Designing a minibinder for a tetratricopeptide repeat-containing protein from Pseudobutyrivibrio

Target sequence: MNKDDIQSISNLINDLDQKAAKAVADKEYDEAVTIYQEILGAYETLRLEKSCGRTLLNIANVMLLKGDTEKAKEYIDIAADINDLQNDYMDCVNIQILRSNMYLPSAYRCVEV

Starting binder: SLMTKEEEEELYKVEKELIDKIYENPEDLKDIKKLFKKLIELFKKGKLDEEKNERMKFKLKFIHKVLKILFKKAGLNPDEELKDVEKEVFN

Co-folded model of the target and the binder:
């Protein structure tokens, strides 16, 4: 692919990310999960493992906002097993923040990954 | 009916061929569309487990959007070029 194709694909993912953020802001959590699942599929297709992990953490955050801590834990644990995330200090910090948020009521969850 | 290991391996092999083609020769729209149709046919032949099935659905949705971009850049109408594929993916 040339630079224009890469930019067009990046713009597609960026547009999805903006729609997911808007869905979260609007408290449309099922819609947000659906969009993040599409973003996850995009990063899997592109073989971008670190971005897959960060997207899984975004889904986990939405699950915490929904009050579904069991599903949040599942997504956190999958992301935590990704070597590229394990090797990034800030990704490890973000995982620990999400894990501590699992014990807070959904109204107090404020961390986005 | 769940896919056999051999069927699942062929599915992922065709996915890899499609993505490699998009990376290497994105202008080869005939081959890209042919590989995408083959991937959808293999996906519909059997059933992946629930988690793998959902993951593949989202990947197909993304690949479809990528194809729209490639056809549009070639000066074609992606809605006309891909409409029969859309029916098969988004039933």
């Amino acid at each position: 692919m040339n630079k224009d194709d890469i930019q067009s694909i990046s713009n597609l993912i960026n547009d999805l990310d903006q729609k997911a953020a808007k869905a979260v802001a609007d408290k449309e959590y099922d819609e947000a999960v659906t969009i993040y699942q599409e973003i996850l599929g995009a990063y899997e297709t592109l073989r971008l493992e670190k971005s897959c992990g960060r997207t899984l953490l975004n889904i986990a955050n939405v699950m915490l906002l929904k009050g579904d801590t069991e599903k949040a834990k599942e997504y956190i644990d999958i992301a935590a097993d990704i070597n590229d995330l394990q090797n990034d200090y800030m990704d490890c910090v973000n995982i620990q923040i999400l894990r501590s948020n699992m014990y807070l009521p959904s109204a107090y969850r404020c961390v986005e990954v | 009916s769940l896919m056999t290991k051999e069927e699942e391996e062929e599915l992922y092999k065709v996915e890899k061929e499609l993505i490699d083609k998009i990376y290497e020769n994105p202008e080869d729209l005939k081959d890209i569309k042919k590989l995408f149709k083959k991937l959808i046919e293999l996906f519909k032949k059997g059933k992946l487990d629930e988690e793998k099935n959902e993951r593949m659905k989202f990947k197909l949705k993304f690949i479809h959007k990528v194809l729209k971009i490639l056809f549009k850049k070639a000066g074609l109408n992606p809605d006309e070029e891909l409409k029969d594929v859309e029916k098969e993916v988004f039933n």

All structures and outcomes here are computed predictions, and none is a measurement.

Design 1. The starting binder, our first parent, takes phenylalanine in place of Lys73, which forms a salt bridge with the target's Asp5. The variant's predicted affinity is about unchanged, and the parent stays. The binder now sits differently, with Phe73 against the target's Tyr89, so the tie says little about what the original salt bridge is worth.

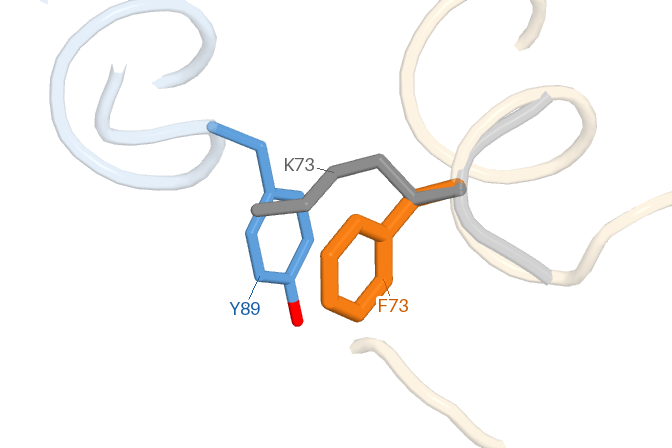
Phenylalanine in place of Lys73 with target Tyr89, the old binder laid onto the new pose (in close-ups, old side chains are gray, new ones orange and target residues blue). In every panel, a dashed line is a polar contact in that particular model; the discussion ignores those that don't recur across predictions.

Design 2. Tryptophan goes in place of Asp20, which pairs with the target's Arg47, and methionine in place of Phe58, which lies against the target's Gln37 and Glu38. Swap these in and the binder is predicted to be weaker, so both are dropped. Met58 keeps the same partners, but Trp20 finds no lasting contact. The binder's Ile19, Tyr23 and Pro26 each lose a contact, and its Lys16 sits near the like-charged Arg47. Losing the aspartate may unsettle this edge, though the methionine could share the blame.

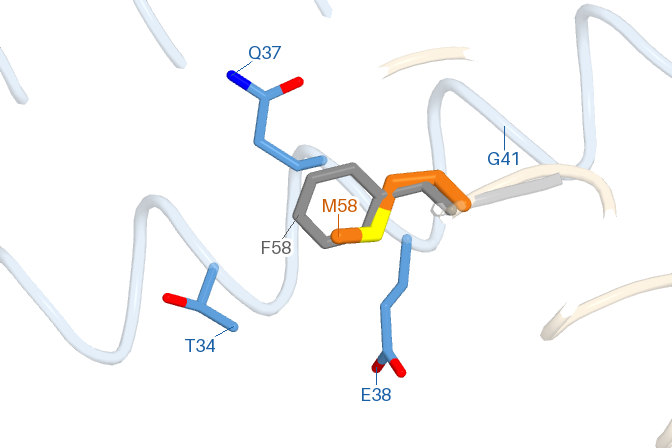
Methionine in place of Phe58, with target Thr34, Gln37, Glu38 and Gly41.

Design 3. Leucine goes in place of Phe62, whose ring on the binder's third helix nestles among the target's Ile9, Leu12, Ile13, Ala42, Thr45 and Leu46. The predicted outcome, relative to the parent, is a large loss. The binder can no longer be placed with confidence. Leucine is also hydrophobic, so this patch probably needs the size and flat shape of the ring.

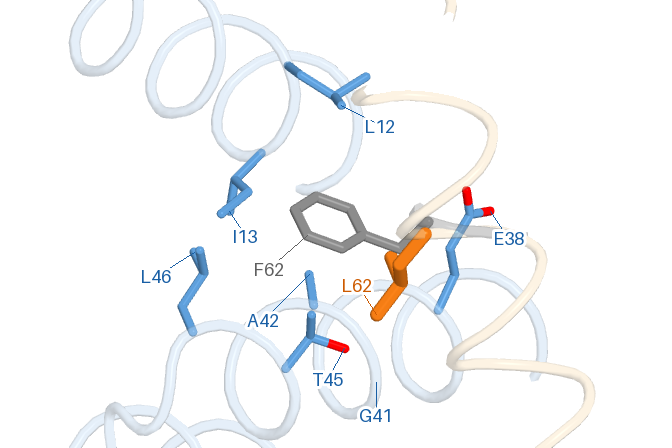
Leucine in place of Phe62, laid onto the parent's pose, with target Leu12, Ile13, Ala42, Thr45 and Leu46.

Design 4. Here leucine goes in place of Ile22, which grazes the target's Met1, and methionine in place of Phe62, the ring in the hydrophobic patch. As a result, predicted affinity falls sharply. No reliable pose emerges. Design 3 makes the missing ring the likelier cause, although the swap at 22 is not tested alone.

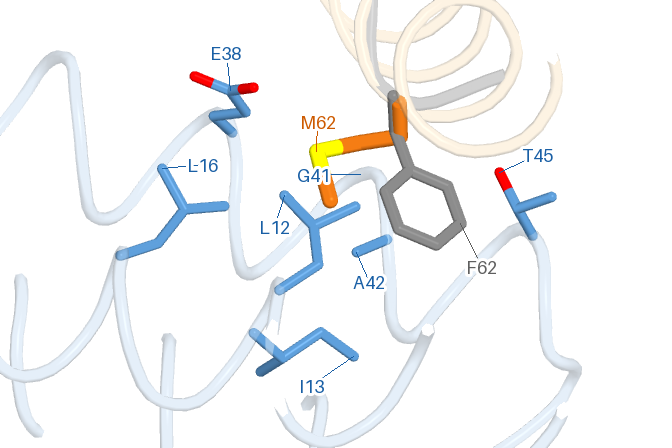
Methionine in place of Phe62, laid onto the parent's pose, with target Leu12, Ile13, Leu16, Ala42 and Thr45.

Design 5. This design has leucine in place of Glu15, which has no regular target partner, and lysine in place of Ile69, which rests on the target's Ser8. The computed verdict is strongly detrimental. The complex is too uncertain to read. A charge at 69 may suit this uncharged spot poorly, but either swap could be responsible.

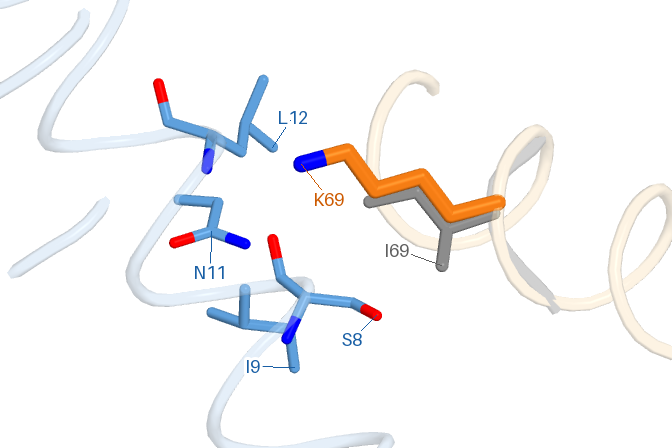
Lysine in place of Ile69, laid onto the parent's pose, with target Ser8, Ile9, Asn11 and Leu12.

Design 6. Methionine goes in place of Lys61, which leans on the target's Glu38 and forms a salt bridge with it, and lysine in place of Phe62 in the hydrophobic patch. The variant's predicted affinity drops steeply. No dependable arrangement is found. Burying a charge among nonpolar side chains is costly and could explain this, with the removal of a salt bridge perhaps adding to it.

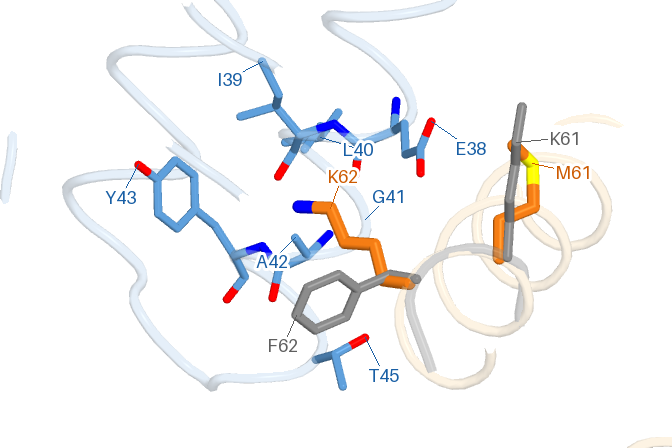
Methionine in place of Lys61 and lysine in place of Phe62, laid onto the parent's pose, with target Glu38, Gly41, Ala42 and Thr45.

Design 7. Tyrosine goes in place of Lys65, which touches the target's Leu12 and pairs with its Glu38, and arginine in place of Leu70, which just reaches its Asp5. With these swaps the binder is expected to be much weaker. Its position becomes uncertain. Tyrosine cannot replace the charge pairing, and arginine may fit badly despite the nearby acid, but the effects cannot be separated.

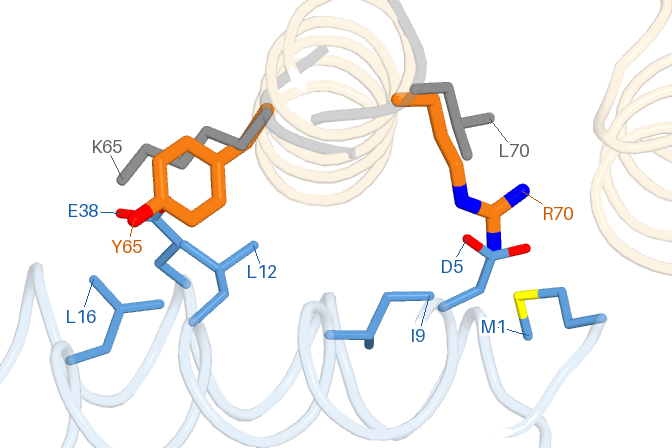
Tyrosine in place of Lys65 and arginine in place of Leu70, laid onto the parent's pose, with target Asp5, Ile9, Leu12 and Glu38.

Design 8. Glutamate goes in place of Asp49, a loop residue with no stable target contact, and phenylalanine in place of Leu70, which brushes the target's Asp5. The predicted outcome is a gain, and this design becomes the parent. Glu49 still has no partner, while Phe70 settles against Asp5. The larger side chain plausibly fills a gap at the rim, though the gain belongs to the pair.

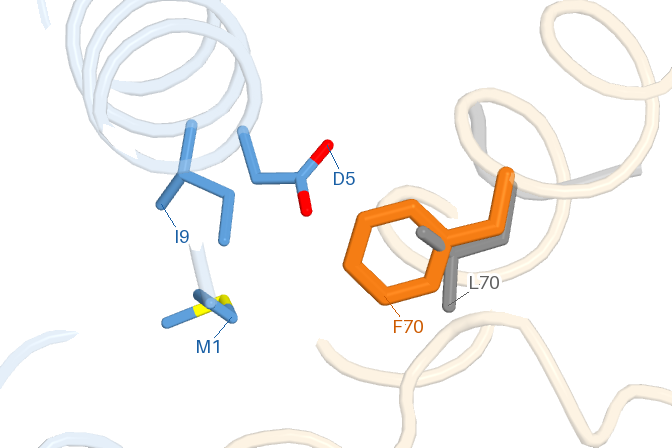
Phenylalanine in place of Leu70, with target Met1, Asp5 and Ile9.

Design 9. Arginine goes in place of Pro26, a loop residue against the target's Met1, and lysine in place of Val66, which meets the target's Ile9. Predicted affinity decreases greatly as a result, and neither swap is kept. No trustworthy pose remains. Both put long, charged side chains against hydrophobic partners, so either could be at fault.

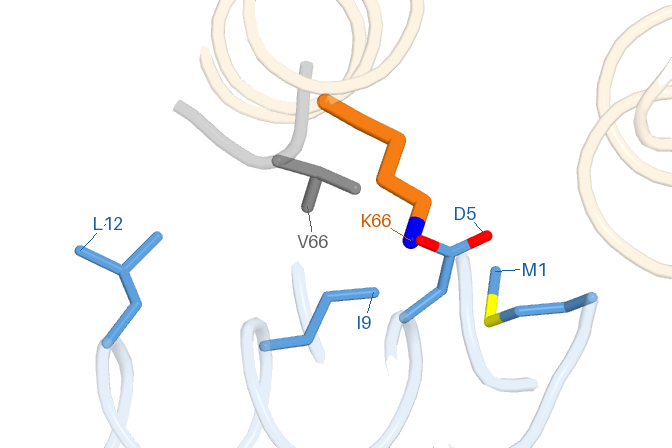
Lysine in place of Val66, with target Met1, Asp5, Ile9 and Leu12.

Design 10. Isoleucine goes in place of Lys59, which lies across the target's Gly41. The computed verdict is highly detrimental. The binder finds no well-defined seat. Glycine lets a neighboring helix come very close, and a slender, flexible lysine may fit where a branched side chain cannot. Its charge may also suit the target's nearby Glu44.

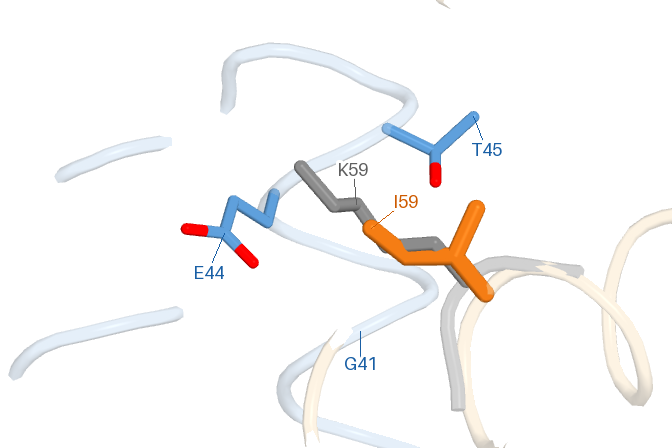
Isoleucine in place of Lys59, with target Gly41, Glu44 and Thr45.

Design 11. Glutamine goes in place of Arg55, which hydrogen-bonds to the side chain and backbone of the target's Gln37, rests on its Leu40 and forms a salt bridge with its Glu44. The variant's predicted affinity is maintained, and the parent stays. Gln55 only skims Glu44. The binder's Phe58 and Lys59 pick up the target's Thr34 and Glu44, respectively, while Phe62 loses Leu12 and Lys65 loses its salt bridge. Exposed polar bonds compete with water, which may be why so well-connected an arginine is replaceable.

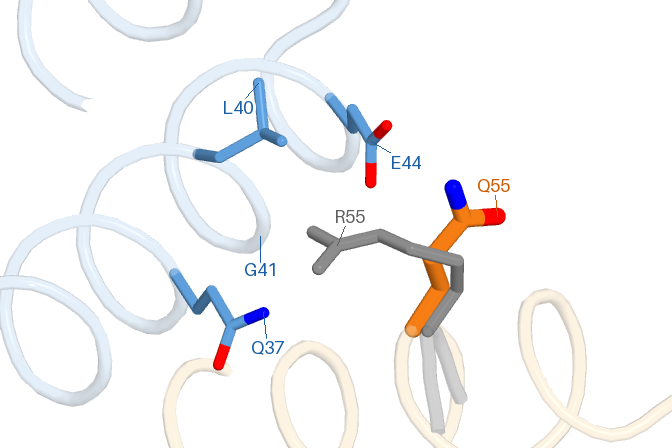
Glutamine in place of Arg55, with target Gln37, Leu40, Gly41 and Glu44.

Design 12. Tyrosine goes in place of Arg55, the partner of the target's Gln37, Leu40 and Glu44, and leucine in place of Lys59, over its Gly41. Swap in both and the modelled binder ends up far weaker. The pose is unresolved. As in design 10, a branched, uncharged residue at 59 may be the trouble, though tyrosine could contribute.

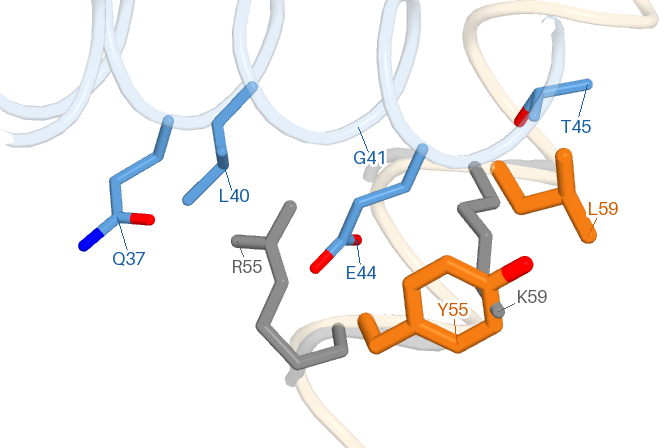
Tyrosine in place of Arg55 and leucine in place of Lys59, laid onto the parent's pose, with target Gln37, Leu40, Gly41, Glu44 and Thr45.

Design 13. Serine goes in place of Ile19, which reaches from the binder's first helix to the target's Thr45 and Arg47. Against the parent, the predicted outcome is a heavy loss. Ser19 still touches Thr45 and hydrogen-bonds to its backbone, but the binder's Tyr23 loses its bond to the target's Leu46, and Phe62 loses Ile9 and Thr45. New contacts elsewhere, including a salt bridge from Lys59 to the target's Glu44, do not compensate. Isoleucine's bulk probably supports the packing around it.

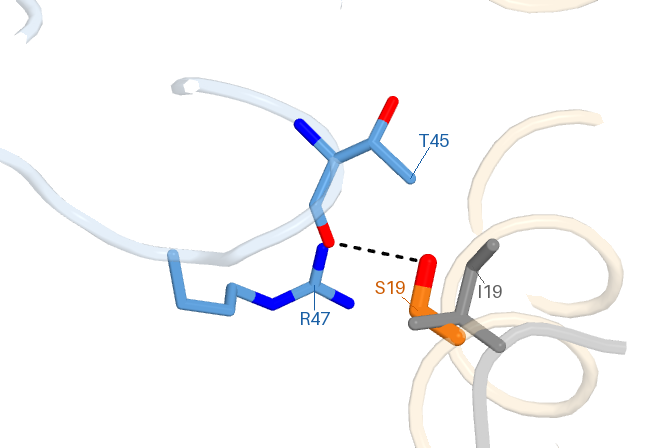
Serine in place of Ile19, with target Thr45 and Arg47.

Design 14. Lysine goes in place of Glu54, which makes no persistent contact with the target. As a result, predicted affinity increases, and this design is the new parent. Lys54 only lightly meets the target's Gln37 and Tyr75, which hardly explains the gain. More likely, reversing the charge helps near a surface bearing the acidic Glu38 and Glu44.

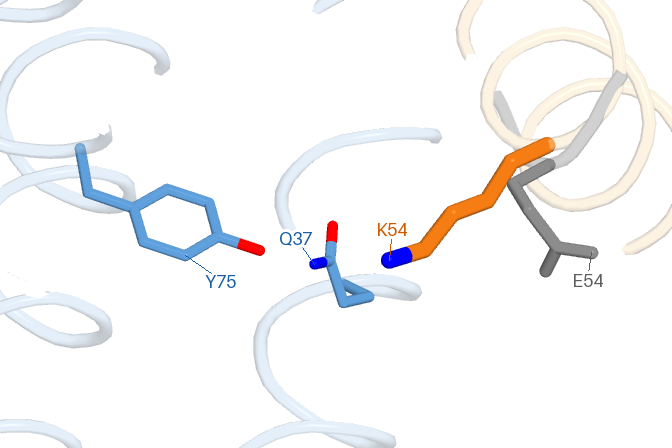
Lysine in place of Glu54, with target Gln37 and Tyr75.

Design 15. Phenylalanine goes in place of Val66, the small side chain against the target's Ile9. The computed verdict is severely detrimental, so valine stays. No convincing complex forms. Together with design 9, this suggests a tight space where a larger residue holds the helices apart.

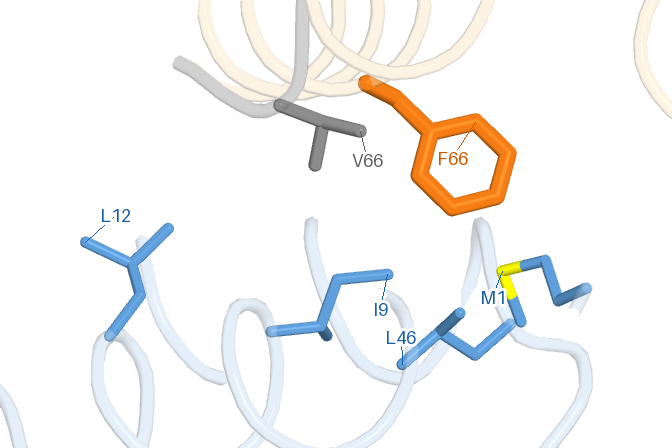
Phenylalanine in place of Val66, with target Met1, Ile9, Leu12 and Leu46.

Design 16. Phenylalanine goes in place of Tyr23, which touches the target's Met1 and Leu46 and hydrogen-bonds to both their backbones. Proline goes in place of Lys83, a loop residue with no steady partner. The variant's predicted affinity increases, and both swaps are kept. Phe23 retains the packing and the backbone bond to Met1, giving up only the hydroxyl's bond to Leu46. Nearby, the binder's Phe58 gains Thr34, Ile19 loses Arg47, and Phe62 trades Ile9 and Leu46 for Ile13. A plain ring may suit its nonpolar neighbors, or Pro83, still without a partner, may stiffen its loop; the contacts do not decide.

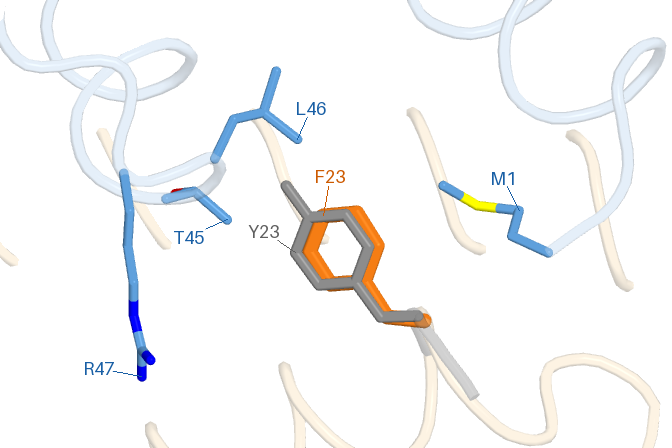
Phenylalanine in place of Tyr23, with target Met1, Thr45, Leu46 and Arg47.

Design 16 is the best overall, carrying Phe23, Glu49, Lys54, Phe70 and Pro83. It is predicted to bind far better than the starting binder, with a confidently modelled interface in which Lys54 hydrogen-bonds to the target's Tyr75.

Final binder: SLMTKEEEEELYKVEKELIDKIFENPEDLKDIKKLFKKLIELFKKGKLEEEKNKRMKFKLKFIHKVLKIFFKKAGLNPDEELPDVEKEVFN

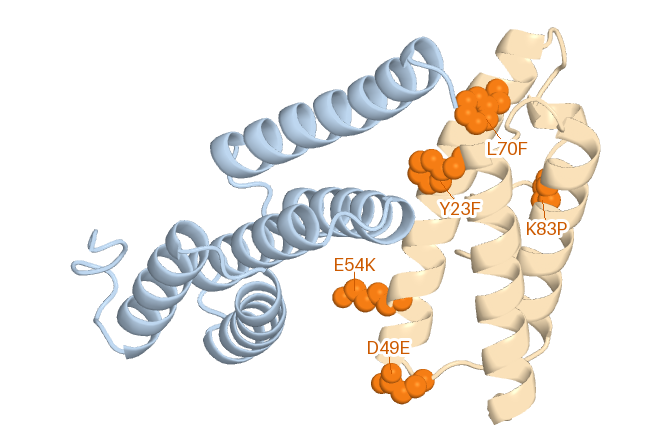
The final complex, with the target pale blue, the binder pale orange and side chains that differ from the start as orange spheres.

The predictions favor a binder that lays its third helix along the target with a closely fitted hydrophobic center. That means phenylalanine at binder position 62 against the target's Ile13, Ala42 and Thr45, a small valine at 66 against Ile9, and a bulky isoleucine at 19 against Thr45. Phenylalanines at 23, by the target's Met1 and Leu46, and at 70, by its Asp5, appear to suit the edges, though each arrives with a second swap.

Along the target's acidic flank, the predictions favor lysine at binder positions 54 and 59. Lys61 and Lys65, both paired with the target's Glu38, look worth keeping, although neither is changed alone, while position 55 accepts glutamine as well as arginine. The swaps to avoid are those that remove the ring at 62, enlarge 66, make 19 small and polar, or put a branched hydrophobic side chain at 59.